The starting design is a 63-residue minibinder of two helices and a short tail, set against a PDZ domain-containing protein from a Chloroflexota bacterium. All structures and binding outcomes here come from computation, and none has been measured.

Target: MVGVEGMGYAISINFANSIIEQLITKGYVVRPWLGVALHSVNQWLALRYDLATDKGAFITNVASDSPADEAGLAPGDVIVGINDTEISTAEDLIQAIHSSQIDQVVKITFWRSDNKNITYATLAESPPP

Starting design: QSYEEIYYEIKLEAFRAMESLKNYMEKVIDKLAEKGLPEEDREKLFDIFIRFFEIMIKFQFFF

The predicted pose of the binder on its target:
Amino acid sequence: MVGVEGMGYAISINFANSIIEQLITKGYVVRPWLGVALHSVNQWLALRYDLATDKGAFITNVASDSPADEAGLAPGDVIVGINDTEISTAEDLIQAIHSSQIDQVVKITFWRSDNKNITYATLAESPPP
Amino acid sequence: QSYEEIYYEIKLEAFRAMESLKNYMEKVIDKLAEKGLPEEDREKLFDIFIRFFEIMIKFQFFF
């Protein structure tokens, strides 16, 4: 499934073994978390889903009982802002979430159909993997 | 480098690899469409991209 471009991010076997050993002994990373599965908007997704914007973080799923779920975010929404930061890609949103703090309330600006909306989410601790 | 940082890096790199694959597929299909394909063939390329994307979202990374 994962294609040719994914191979360009190769990790050495020694580095990979070190990562695996640490994962076994310590558990998981705790970071600020919204609970969304995301992909960057592109022309084909904008056309397929009749999106109001050609940029943003397109939500493909929302984790149950997550901050995003409690905030009323749903699959098909396109996040275009968090607080004062404009969101053009999924990476933009991921970086903004991880630069925030656990329990921080963030203002989410998003498109749903032709309507630009605002909601507020309280970021949580990332769940165990 | 802590375990939490390493696990986060692996998750983020896996996400980036999926985004890169999506972008590569888009680029290839766009180049084929630029060769003046009829509308019917352009629709087929669009359907291929959407099917590929729908498979990709099954490998969910929550943030």

The binder's first helix stretches from target Tyr28 and Pro129, past Ile94 and Glu91, to Trp44. The second returns over target Arg48, Leu45 and His39. At the tail's end, binder Phe63 makes backbone hydrogen bonds with target Leu34, Gly35 and Val36. All mutations below are in the binder.

Q: The first trial combines Glu4 to Tyr, Met56 to Phe and Gln60 to Pro. Glu4 rests on target Tyr28, Met56 grazes target His39, and Gln60 hydrogen-bonds to target Asn61. How does the design fare?

A: Computed binding goes down sharply, and the start remains the running best. No reliable pose emerges. Proline cannot make glutamine's side-chain hydrogen bond, but the three effects cannot be separated.

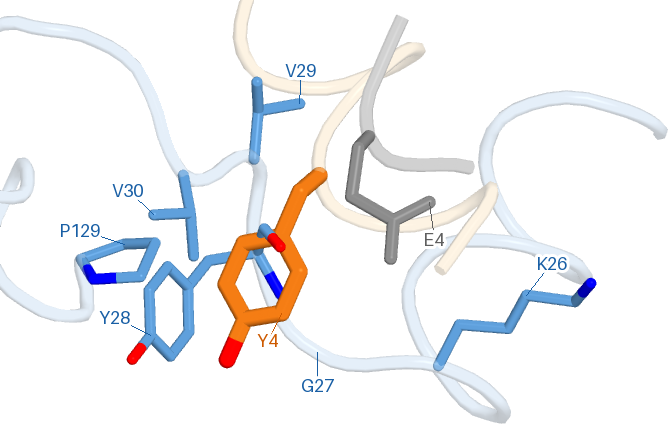
Glu4 to Tyr near target Tyr28 and Pro129, with the old side chain gray, the new one orange and target residues blue. Each close-up shows one of several predicted models, with close polar atoms joined by dashes; a bond that most other predictions lack is treated as absent in the text.

Q: What if Glu4 to Tyr, at the contact with target Tyr28, is paired with Phe61 to Leu, where the tail brushes target Val36, Ala37 and Leu38?

A: This is a far poorer predicted binder. Its placement is uncertain, so contacts offer no explanation.

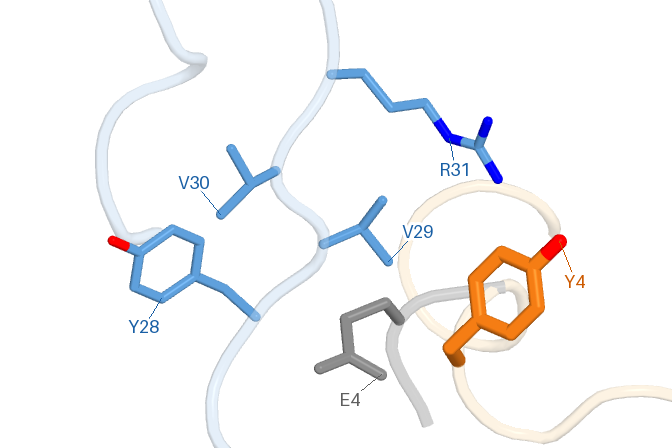
Glu4 to Tyr beside target Tyr28, Val29 and Arg31.

Q: Binder Phe46, on the second helix, lies against target Trp44, Leu47 and Arg48. What does Phe46 to Tyr do?

A: It is predicted to be severely damaging, leaving no dependable pose. Only a hydroxyl is added, which suggests that this largely greasy spot suits neither extra length nor a polar tip.

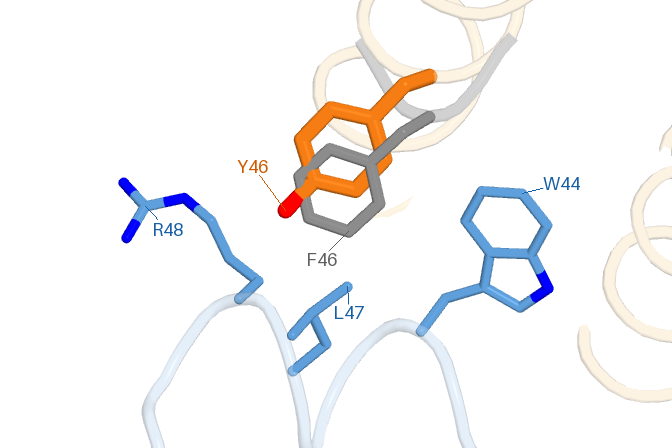
Phe46 to Tyr beside target Trp44, Leu47 and Arg48.

Q: Gln1 to Met and Ile6 to Lys alter two residues near the binder's start, neither in steady contact with the target. Does that matter?

A: The pair is expected to enhance affinity and is carried into the new running best. Neither new residue holds a contact. Elsewhere, binder Glu54 gains a salt bridge to target Arg48, while hydrogen bonds from binder Glu19 to target His39 and binder Asp30 to target Trp44 disappear. Any benefit is presumably indirect.

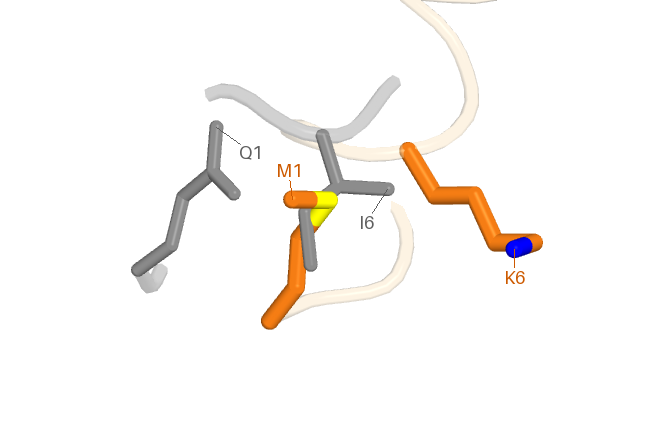
Gln1 to Met and Ile6 to Lys, with no target residue close enough to draw.

Q: Binder Lys22 hydrogen-bonds to the backbone of target Ser40, while binder Ile48 has no lasting contact. What follows from Lys22 to Leu with Ile48 to Ala?

A: The pair is predicted to be harmless, but is not kept. Leu22 settles against target His39, and Ala48 stays clear of the target. Binder Glu19 gains contacts with that histidine as Met56 and Ile57 lose theirs, so the changes may cancel.

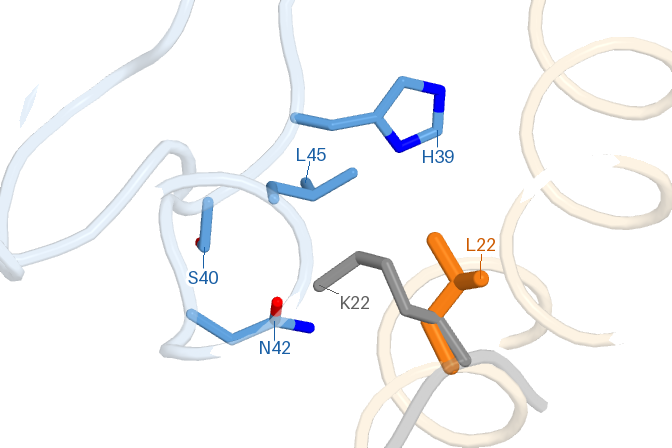
Lys22 to Leu near target His39, Ser40 and Leu45.

Q: In the running best, binder Met56 leans on target His39. How does Met56 to Phe fare alone?

A: It is expected to reduce affinity greatly. Phe56 finds no steady contact, perhaps because a rigid ring cannot fit where flexible methionine does. This mutation could account for the first trial's result.

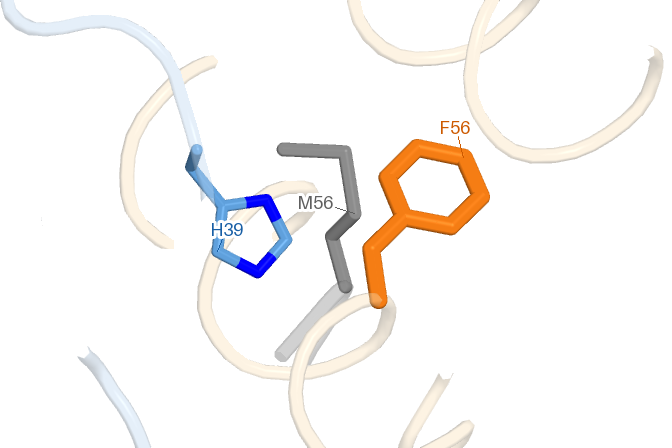
Met56 to Phe near target His39.

Q: Binder Glu4 touches target Tyr28 and Pro129, Lys22 bonds to target Ser40's backbone, and Glu54 pairs with target Arg48. What comes of Glu4 to Asp, Lys22 to Gln and Glu54 to Gln together?

A: Computed binding goes down, and the mutations are dropped. Asp4 reaches only target Pro129, Gln22 lies on target His39, and neutral Gln54 just skims target Arg48 and Tyr49. Losing the salt bridge is a plausible cause, though it is not tested alone.

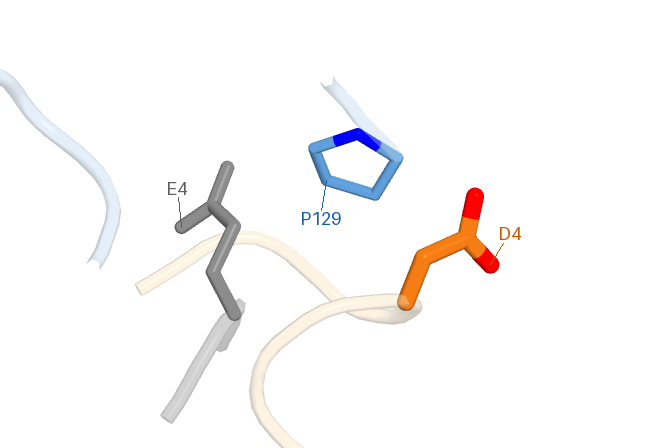
Glu4 to Asp beside target Pro129.

Q: Binder Phe49 sits against target Trp44 and Leu45. What is the effect of Phe49 to Tyr?

A: It is predicted to be tolerated, and the running best stands. Tyr49 stays on target Trp44 and hydrogen-bonds to target Asn42, but leaves Leu45. The hydroxyl's polar partner may offset the lost packing.

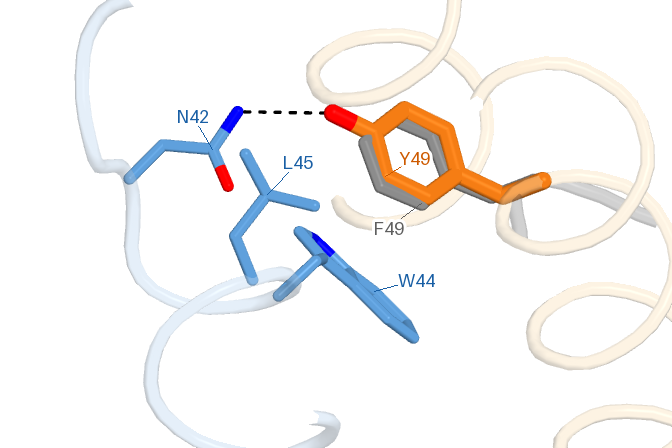
Phe49 to Tyr among target Asn42, Trp44 and Leu45.

Q: What does Glu4 to Tyr do by itself, where the glutamate meets target Tyr28 and Pro129?

A: Computed binding hardly moves, so Glu4 stays. The ring keeps both contacts and adds target Gly27. This patch apparently accepts an aromatic side chain without rewarding it.

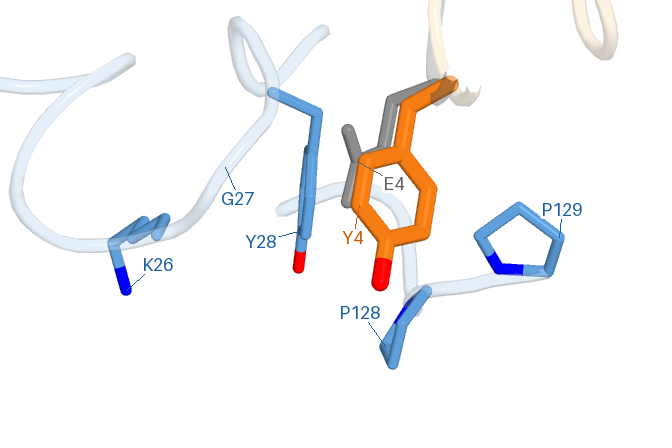
Glu4 to Tyr near target Gly27, Tyr28 and Pro129.

Q: Binder Tyr8 lies on target Arg31 and His98, hydrogen-bonding to the latter. Ile50 touches target Arg48, and Ile57 touches target His39 and Thr60. What happens with Tyr8 to Thr, Ile50 to Tyr and Ile57 to His?

A: The trio is predicted to be very damaging, and yields no trustworthy pose. Shortening the tyrosine or making either isoleucine bulkier and more polar could be responsible.

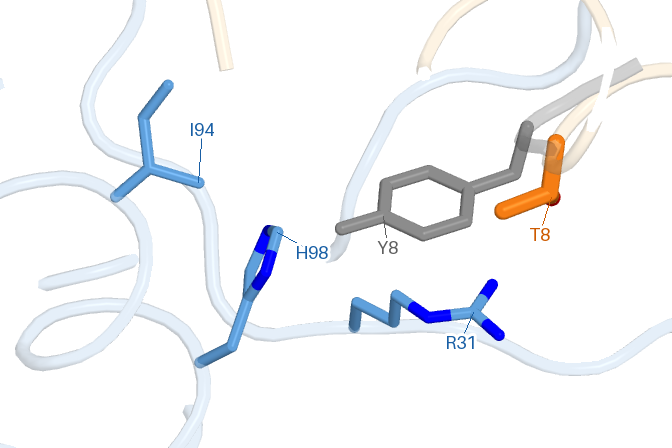
Tyr8 to Thr near target Arg31, Ile94 and His98.

Q: How does Met56 to Glu play out at the binder's contact with target His39?

A: Computed binding goes down steeply, with no well-defined pose. Since both an acid and a ring fare badly here, the position seems to favor a flexible, nonpolar chain.

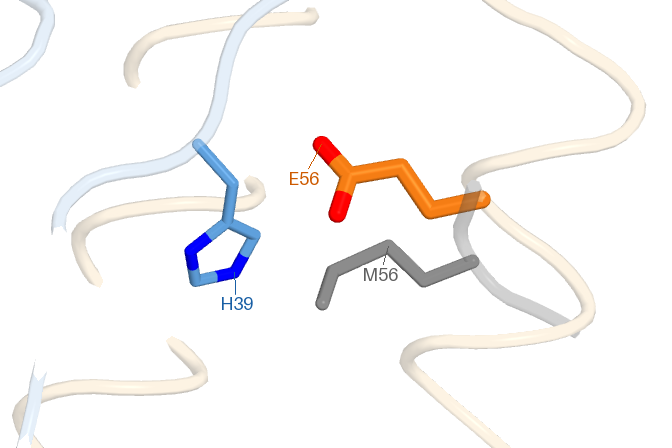
Met56 to Glu near target His39.

Q: Binder Phe46 covers target Trp44, Leu47 and Arg48, and Phe61 grazes target Val36 and Ala37. Phe62 makes a backbone hydrogen bond to target Trp33 and spreads over target Gly35 to Ala37 and Asn61 to Ala63. What about Phe46 to Val, Phe61 to Leu and Phe62 to Val?

A: This is a better predicted binder, and it becomes the running best. Val46 touches only target Trp44, and Leu61 remains peripheral. Binder Val62 contacts target Trp33, Gly35 and Val36 without the hydrogen bond. Smaller side chains may seat more easily, but none can take individual credit. Binder Met56 also leaves target His39, so that contact alone probably does not explain its sensitivity.

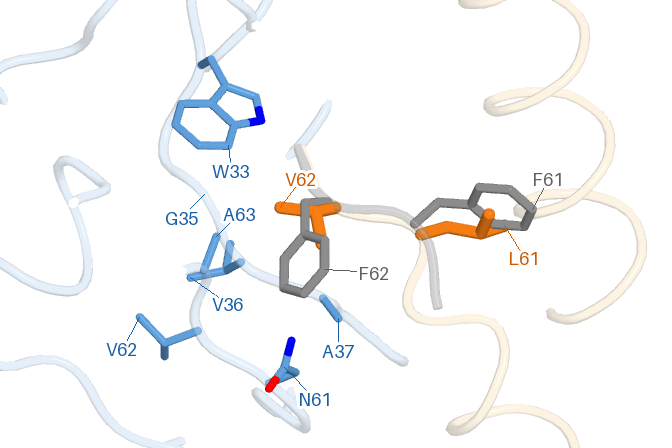
Phe62 to Val and Phe61 to Leu near target Trp33, Val36 and Ala37.

Q: Binder Glu5 brushes target Val29 and Arg31, Glu54 pairs with target Arg48, and Val62 rests on target Trp33, Gly35 and Val36. What results from Glu5 to Gln, Glu54 to Asp and Val62 to Pro?

A: The set is expected to reduce affinity markedly and is discarded. Gln5 hydrogen-bonds to target Arg31, and Pro62's backbone to target Trp33. However, the shorter Asp54 loses the salt bridge, and binder Phe49 and Phe53 shed contacts. A loosened second helix may outweigh the new bonds.

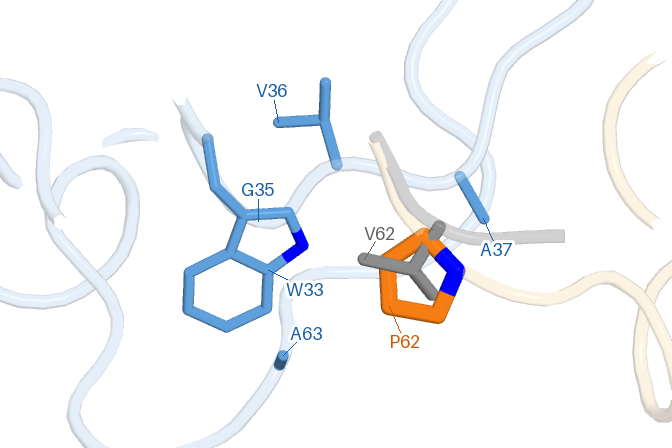
Val62 to Pro near target Trp33, Gly35, Val36 and Ala63.

Q: Binder Lys35, late in the first helix, has no steady target contact. What does Lys35 to Glu do?

A: It is predicted to be helpful and joins the running best. Glu35 makes no lasting contact either, so the interface does not explain the gain. An effect on the binder's charge or fold is possible.

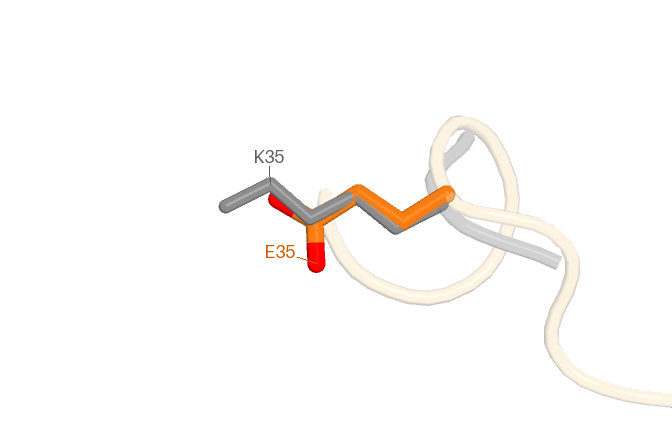
Lys35 to Glu, with no target residue close enough to draw.

Q: Binder Glu4 still meets target Tyr28 and Pro129. How does Glu4 to Tyr fare in this background?

A: It is predicted to be harmless and is not adopted. Tyr4 again adds target Gly27, and binder Lys22 gains a hydrogen bond to target His39, with no evident net benefit.

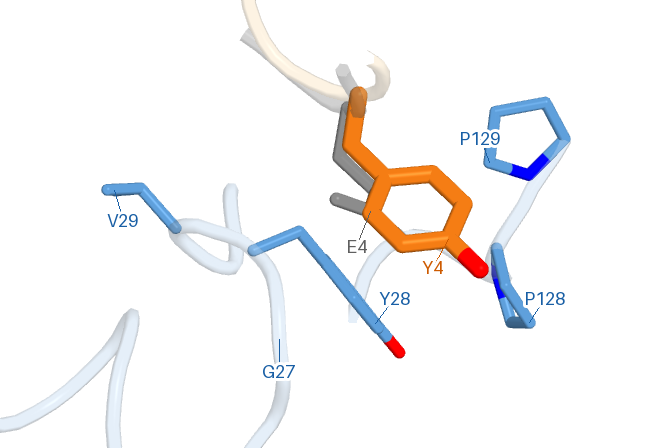
Glu4 to Tyr beside target Gly27, Tyr28 and Pro129.

Q: Binder Arg42 skims target Trp44, and binder Val62 lies on target Trp33, Gly35 and Val36. What do Arg42 to Gln and Val62 to Tyr bring?

A: The result is a poorer predicted binder, and the running best holds. Gln42 has no steady contact. Tyr62 regains phenylalanine's broad footprint and hydrogen-bonds to target Asn61. Either mutation could carry the cost, but wider contact evidently guarantees no gain.

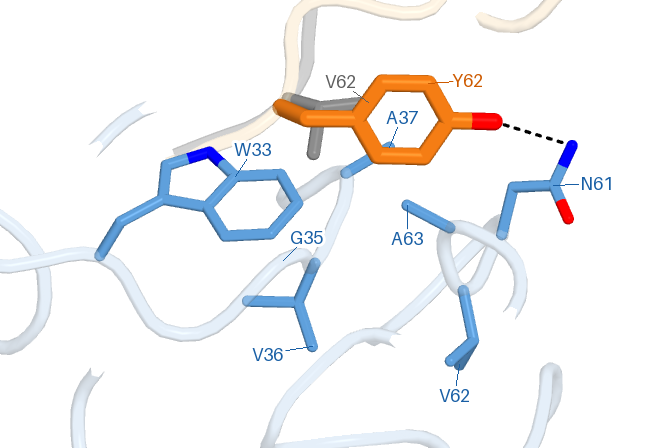
Val62 to Tyr near target Trp33, Val36 and Asn61.

The overall best carries Gln1 to Met, Ile6 to Lys, Lys35 to Glu, Phe46 to Val, Phe61 to Leu and Phe62 to Val. It is a far better predicted binder than the start, with a confidently modelled interface.

Final design: MSYEEKYYEIKLEAFRAMESLKNYMEKVIDKLAEEGLPEEDREKLVDIFIRFFEIMIKFQLVF

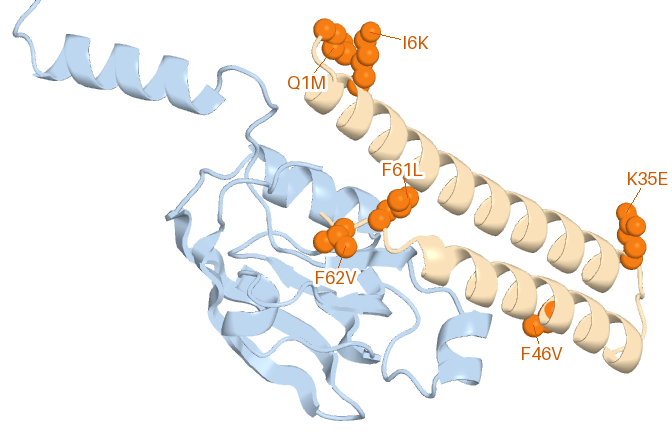
The final complex, with the target pale blue, the binder pale orange and side chains that differ from the start as orange spheres.

The predictions favor a binder that covers target Trp44, Leu45, Arg48 and His39 with hydrophobic side chains at binder positions 29, 46, 49, 50, 53 and 57, with glutamate at 54 reaching target Arg48. In the tail, they favor compact Val62 and Leu61, at least alongside Val46. Other anchors persist without having been tested individually: binder Phe63 along target Leu34 to Val36, Phe15 on target Ile94, Tyr8 on target His98, Arg16 with target Glu91, and Glu19 with target Ser40.

Binder positions 4 and 49 tolerate tyrosine, and positions away from the interface can matter, as Glu35 suggests. The predictions argue against tyrosine at 46, against phenylalanine or glutamate in place of Met56 and, less certainly, against shortening or neutralizing Glu54.